User: Which surface of MobI(A/C), a conjugative transfer protein from unclassified Haliea, does this minibinder cover?

Target: MTIHDKDPWYQSFRDLIAVEVSALREQTQSQVNYFWQQHHETHATRPYDEWGRLGLRLRDRSVVFGIEWYLNSYYGPRKKRVVVSKAVTLAADRSAKLAEVTSKLKAWELELTQSLEPQFTIVRRQLDEFVKMNLRAQIYVQRKQKLRSTNG

Starting binder: DEDEEEFERFFEKVFKVLVKASRKTRRKARSKGRSSDKRRRRDLRDIERLWREVRELLDELEELLD

The predicted pose of the binder on its target:
């Protein structure tokens, strides 16, 4: 529990942010579901050498969420196989650095990333602005509470 | 007290602009483009202008906290 949790103005603001973030999350989740539908359909209809290694997930944070591409690597024998997932990092402009994995993607994976990642970049930028607003609200409340405690 | 009310009012105004920009961006992303290239470019310019306004307002907000 942080010092901001008890401020009524801040709590009403957090409720408003949650509405907007939830709407963005729902929209993004639909695109994540589409990726996995294409992934599973490809694996169901194509031979093993066309199977993909790319994954996509949403990562909940305290205020917003992250959108993360990851690449799977498989080690060991079939019955004791270990999967290691490595997240694709983000550039300063909030786009995923897909060049990190492009040489390891099947053509269908590349097409999916090219069709989806521009929207994910846009969503990440929007979430960043909500994070900035929340940070300002927290600083204000902390300053307000310090001032009242000093005068009181 | 008056300073708190003034800051909170300005903060809420900035947040409303942010919400408007975000909702317009999301709505544009969902629409399938049957619209002309002219209308599409106009909509994108409007969205870019809104995000520029958001950034300017956030800078002003940060200055008030300094």
């Amino acid at each position: 529990m942080t010092i901001h949790d008890k401020d009524p103005w801040y709590q009403s603001f957090r409720d408003l942010i949650a509405v907007e973030v939830s709407a963005l999350r729902e929209q993004t989740q639909s695109q994540v579901n589409y990726f996995w539908q294409q992934h599973h359909e490809t694996h169901a209809t194509r031979p093993y050498d066309e199977w993909g290694r790319l994954g996509l997930r949403l990562r909940d944070r305290s205020v917003v969420f992250g959108i993360e591409w990851y690449l799977n690597s498989y080690y060991g024998p079939r019955k004791k196989r270990v999967v290691v997932s490595k997240a694709v990092t983000l550039a300063a402009d909030r786009s995923a650095k897909l060049a990190e994995v492009t040489s390891k993607l099947k053509a269908w994976e590349l097409e999916l990333t090219q069709s989806l990642e521009p929207q994910f970049t846009i969503v990440r930028r929007q979430l960043d602005e909500f994070v900035k607003m929340n940070l300002r609200a927290q600083i204000y409340v902390q300053r307000k509470q310090k001032l009242r405690s000093t005068n009181g | 007290d008056e300073d708190e009310e003034e800051f909170e009012r300005f903060f809420e105004k900035v947040f409303k602009v942010l919400v408007k920009a975000s909702r317009k961006t999301r709505r544009k992303a969902r629409s399938k483009g049957r619209s002309s290239d002219k209308r599409r470019r106009r909509d994108l310019r409007d969205i870019e202008r809104l995000w520029r306004e958001v950034r300017e307002l956030l800078d002003e907000l940060e200055e008030l906290l300094d």

Reply: Its two helices lie across a helical face that includes target F13, F130, M133 and Y140, bordered by charged residues such as E20, E129 and R136. All structures and binding effects here are computed predictions, not experimental findings.

User: The first round mutates the binder from R to E at position 23 and L to V at position 61. R23 forms a salt bridge with target E20, and L61 rests on target M133 and R136. Is this a gain-of-binding variant?

Reply: No, it is predicted to lose binding. Binder E23 puts a negative charge beside E20, while V61 only grazes R136. Repulsion and lost packing could both contribute.

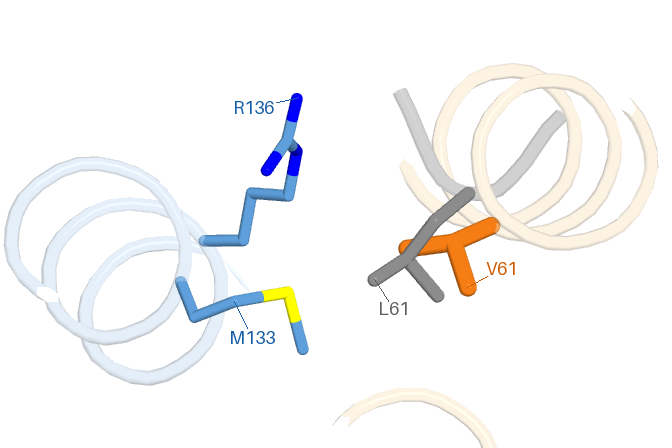
L to V at position 61 near M133 and R136, with the old side chain gray, the new one orange and target residues blue. Only one of the repeated predictions is pictured each time, with dashes for its possible hydrogen bonds; the text follows the consensus of the predictions, so the two can differ.

User: Back on the starting design, try W to V at position 51 and R to D at position 55, in the second helix. W51 lies against target Q126 and E129; R55 has no stable contact. Does this retain less affinity?

Reply: No, it is predicted to hold more, and becomes the working design. V51 touches target R125 and E129. D55 forms a salt bridge with target K132, despite sitting near the negative E129. A smaller side chain may let the helix settle better, though either mutation could be responsible.

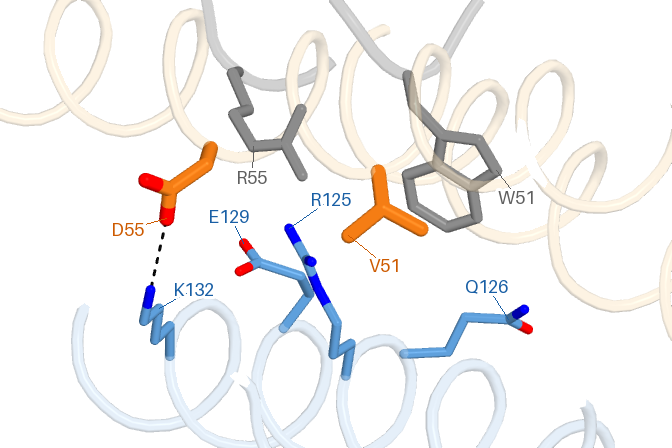
W to V at position 51 and R to D at position 55, with target R125, Q126, E129 and K132.

User: In the first helix, take F to M at position 15 and A to N at position 21. F15 nestles among target F13, L16, I17, F130 and M133; A21 brushes target Q126. Is binding worse or better?

Reply: Worse, in the model. Both new residues keep the same partners, but the binder shifts. The contacts offer no clear explanation.

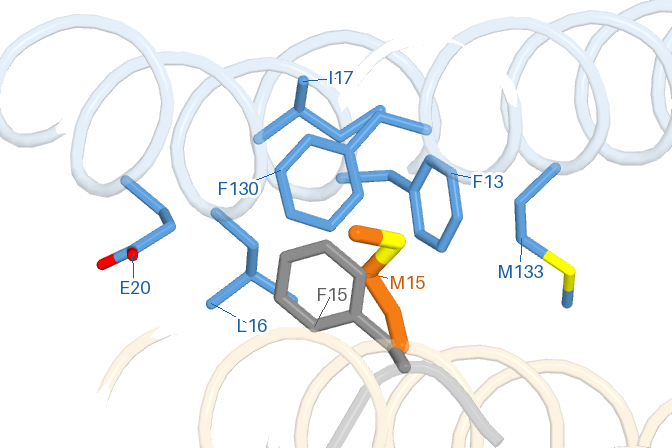
F to M at position 15, with target F13, L16, I17, F130 and M133.

User: Consider V to R at position 14 and L to Y at position 58. Both old residues touch target M133, and L58 also meets target K132. Is binding preserved?

Reply: No, predicted binding is greatly reduced. R14 hardly reaches M133, and Y58 lies against target R136 instead. Losing nonpolar cover on the methionine from both helices is a plausible cause.

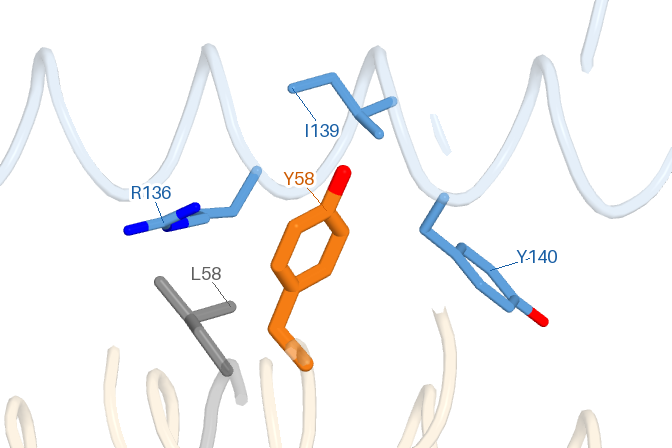
L to Y at position 58, with target R136, I139 and Y140 and the old binder overlaid on the new pose.

User: Predict the consequence of L to F at position 58 with E to K at position 62. L58 sits on target K132 and M133, and E62 forms a salt bridge with target R136.

Reply: Probably much weaker engagement. F58 spreads across target E129, K132, M133 and R136, but K62 loses the bridge and scarcely touches the arginine. The charge reversal, the bulky ring or both may be costly.

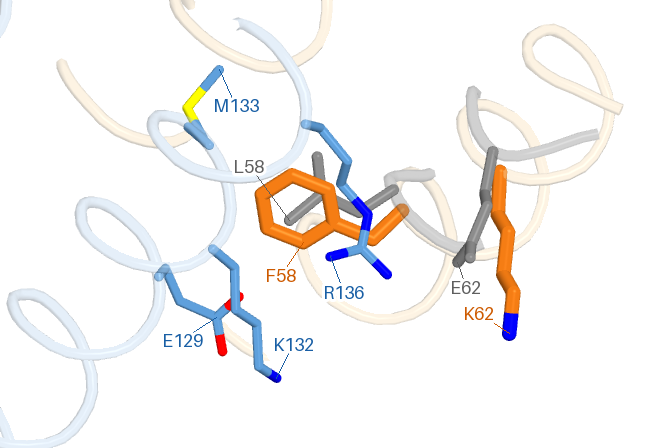
L to F at position 58 and E to K at position 62, with target E129, K132, M133 and R136.

User: I'm tempted to drop F to L at position 15 with V to L at position 51. F15 fills the hydrophobic patch around target F13, and V51 touches target R125 and E129. Would I miss a better binder?

Reply: No, it is predicted to bind about the same, so the working design stays. L15 loses target I17 and F130 but keeps F13, L16 and M133, which may suffice. L51 meets R125 and target Q126.

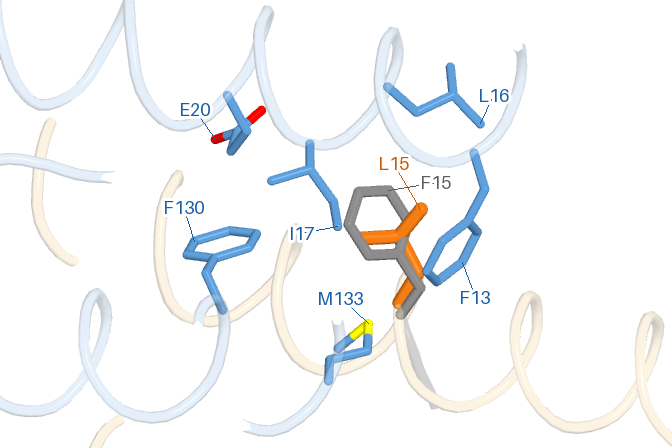
F to L at position 15, with target F13, L16, I17, F130 and M133.

User: Next come K to L at position 28, late in the first helix, and R to D at position 52, in the second. Neither old residue holds a lasting contact. Should this count as gaining binding?

Reply: Yes, it gains predicted binding and becomes the working design. L28 leans on target Q119, and D52 forms a salt bridge with target R125, which binder E48 gives up. Added packing and a better charge match may both help.

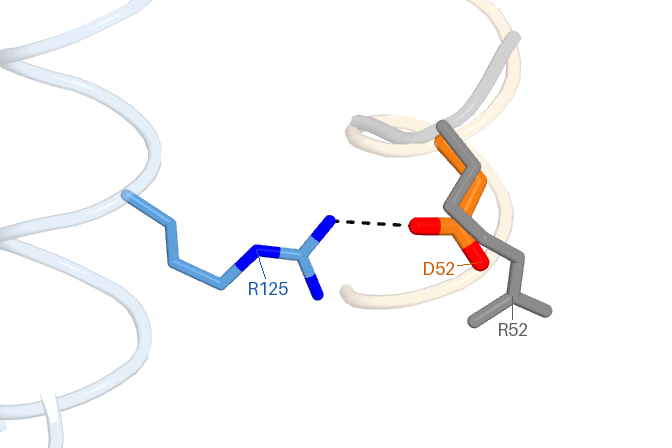
R to D at position 52, with target R125.

User: Take A to H at position 21 and D to T at position 59. A21 grazes target Q126, and D59 grazes target R136. Is less affinity retained?

Reply: Yes, it is expected to retain less. H21 gains a backbone hydrogen bond with Q126 and T59 makes no stable contact, while binder S22 loses its hydrogen bonds to target E20 and Q126. Both larger residues tried at position 21 accompany losses, hinting that small suits it.

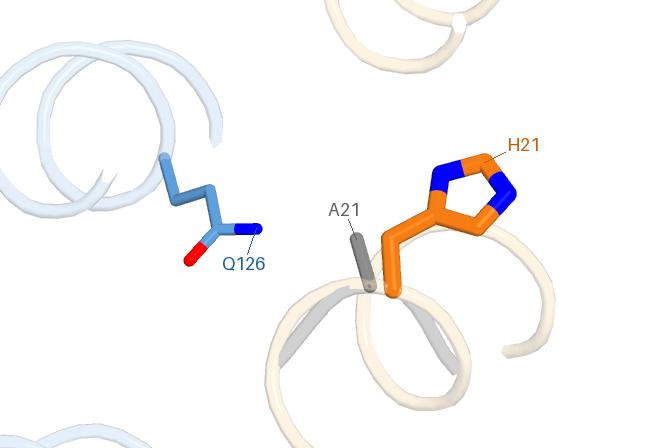
A to H at position 21, with target Q126.

User: What about D to P at position 55 and D to A at position 59? D55 bridges to target K132 and lies against target E129; D59 skims target R136. Worse or better?

Reply: Neither; predicted binding is unchanged. P55 still touches E129, and A59 has no regular partner. Relief from repulsion may offset the lost bridge, although proline generally strains helices.

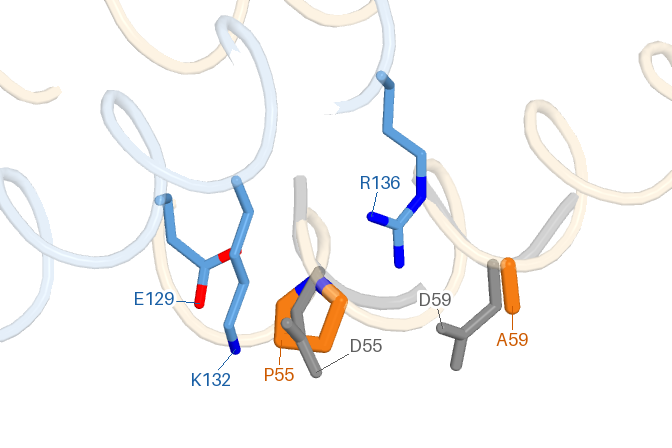
D to P at position 55 and D to A at position 59, with target E129, K132 and R136.

User: Now pair F to L at position 15 with D to E at position 55. F15 covers the patch around target F13, and D55 pairs with target K132. Does binding survive?

Reply: Yes, it is essentially preserved in the model. L15 again keeps F13, L16 and M133. E55 bridges to target R125 instead, still near target E129. The K132 bridge seems dispensable.

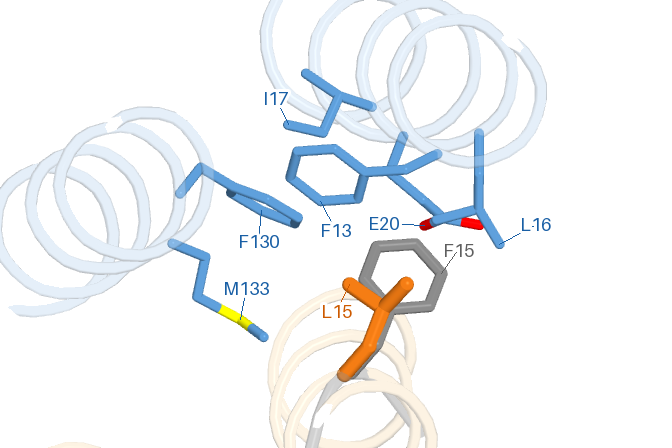
F to L at position 15, with target F13, L16, I17, F130 and M133.

User: What do you expect from E to D at position 12 and V to R at position 51? E12 touches target F13, and V51 now sits against target I122, R125 and Q126.

Reply: Probably weaker engagement. D12 hydrogen-bonds to target W9, and R51 to Q126 and the backbone of I122. Despite those bonds, a long, positive side chain beside R125 may fit poorly, and binder L18 loses its packing against Q126.

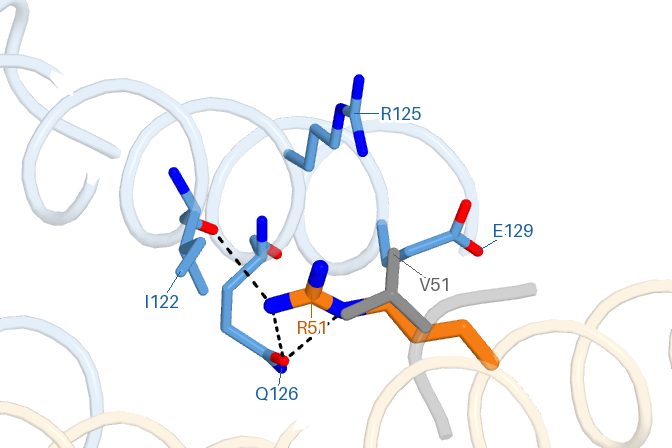
V to R at position 51, with target I122, R125, Q126 and E129.

User: Suppose I skip S to A at position 35, in the loop, with L to V at position 58. S35 has no settled contact; L58 meets target K132, M133 and R136. Am I passing up a better binder?

Reply: No, computed binding is about the same. A35 brushes target Q114 and S115. V58 lets go of R136 but stays on K132 and M133, apparently enough.

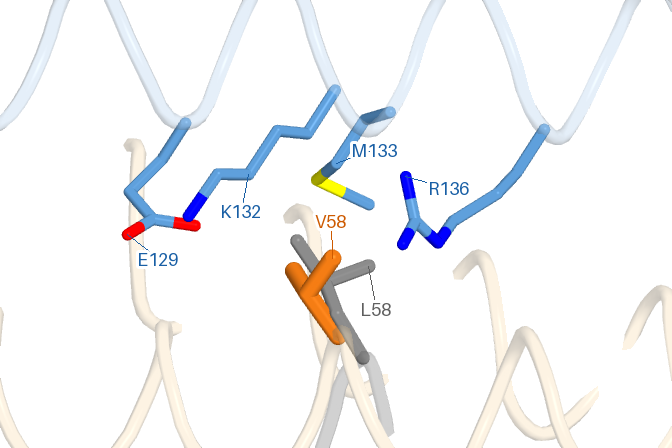
L to V at position 58, with target E129, K132, M133 and R136.

User: This round has F to E at position 11 and R to M at position 26. F11 contacts target W9, F13, M133 and A137. R26 bridges to target E20 and lies along A23, L24 and Q27. Is this a gain-of-binding variant?

Reply: No, the predicted loss is large, and the binder shifts. E11 leaves the hydrophobic patch, though it still touches W9 and bonds with target Y140 and K144. M26 only grazes A23. The new polar contacts probably cannot replace both a buried ring and the E20 bridge.

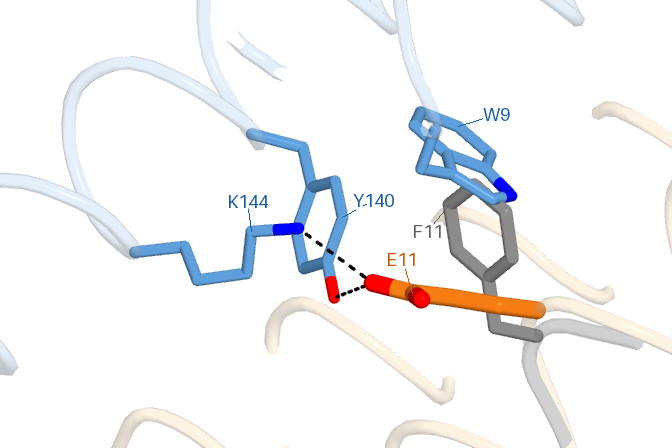
F to E at position 11, with target W9, Y140 and K144 and the old binder overlaid on the new pose.

User: Try T to R at position 25 and L to K at position 28. T25 hydrogen-bonds to target Q126, and L28 rests on target Q119. Does it retain less affinity?

Reply: Yes, far less by prediction. R25 reaches target Q27, Q31 and V123, K28 makes no lasting contact, and binder S22 loses its hydrogen bonds. Arginine may disturb the polar network around Q126, compounding the lost leucine packing.

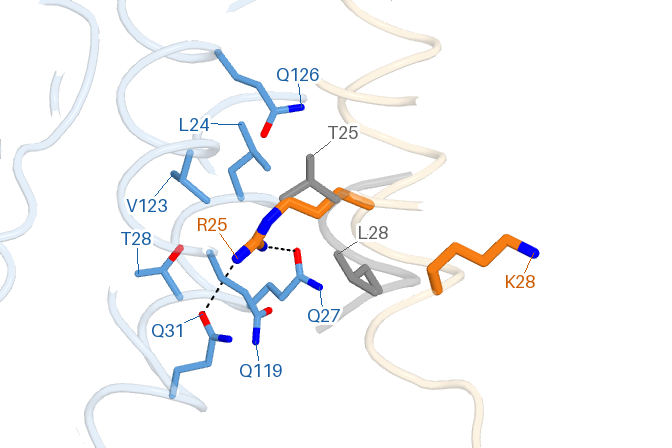
T to R at position 25 and L to K at position 28, with target Q27, Q31, Q119, V123 and Q126.

User: Take E to D at position 4 and F to M at position 11. E4 touches target Y140 and K144 and bridges to R148; F11 sits among target W9, F13, M133 and A137. Is binding worse or better?

Reply: Neither, according to the model. D4 keeps its partners, and M11 trades A137 for target R136. Keeping the charge at one site and hydrophobic bulk at the other seems sufficient.

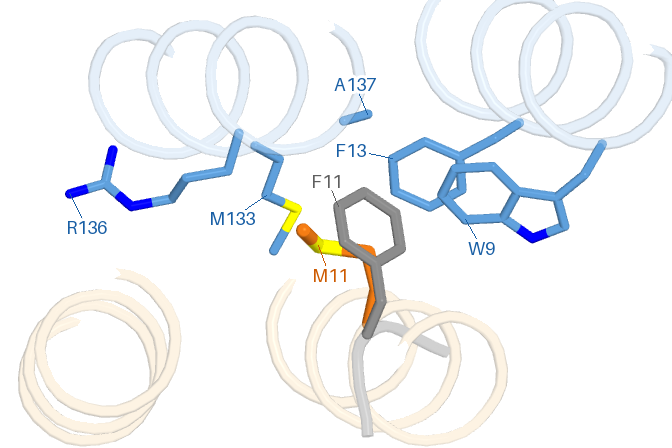
F to M at position 11, with target W9, F13, M133, R136 and A137.

User: Then R to K at position 23 and L to R at position 58. R23 now only skims target E20, while L58 contacts target K132, M133 and R136. Is binding preserved?

Reply: Yes, essentially preserved in the prediction. K23 also skims E20. R58 bridges to target E129 and still lies on K132 and M133, though binder D55 loses its K132 bridge. Arginine's flexible stem may stand in for leucine, with its new bridge offsetting the nearby like charge.

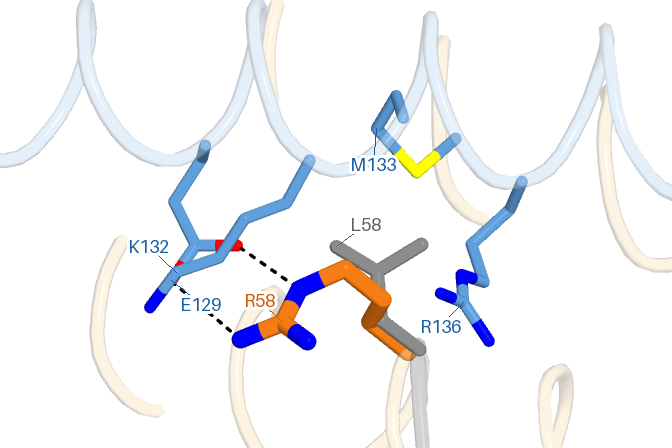
L to R at position 58, with target E129, K132, M133 and R136.

User: Predict the effect of L to I at position 44 and E to K at position 48. Both old residues rest on target I122.

Reply: Probably no change in engagement. Both replacements still touch I122, suggesting that packing matters more than charge at position 48.

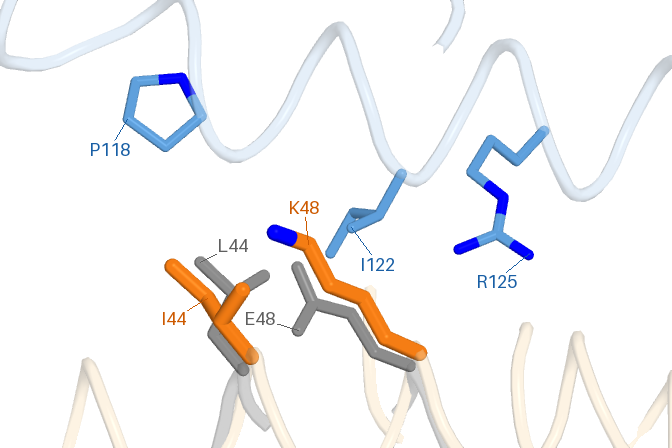
L to I at position 44 and E to K at position 48, with target P118, I122 and R125.

User: Which design comes out best overall?

Reply: The working design from round seven, which has a confidently modelled interface and better predicted binding than the start. It carries K to L at position 28, W to V at position 51, and R to D at positions 52 and 55.

Final binder: DEDEEEFERFFEKVFKVLVKASRKTRRLARSKGRSSDKRRRRDLRDIERLVDEVDELLDELEELLD

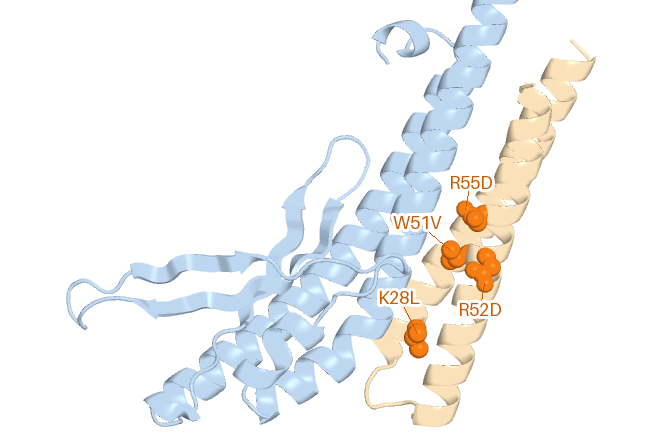
The final complex, with the target pale blue, the binder pale orange and side chains that differ from the start as orange spheres.

User: What does this target want from a binder?

Reply: The mutations came in pairs, so individual preferences are inferences. The predictions favor a hydrophobic core around target F13, F130 and M133, supplied by binder F11, V14, F15, L18 and L58. Methionine is tolerated at position 11, leucine at 15, and valine or arginine at 58.

Around that core, they favor acidic binder residues at positions 4, 8, 52 and 62, facing target R148, K144, R125 and R136, and binder R26 facing target E20. Near target Q126, they favor keeping binder A21, S22 and T25 small, with valine or leucine at position 51 and leucine at 28 against target Q119. Positions 48 and 55 appear permissive.

The changes to avoid, each seen in a pair with weaker predicted binding, are charge at core positions 11 and 14, methionine at 15, aromatic rings at 58, arginine at 25 or 51, and charge reversals at 23 or 62.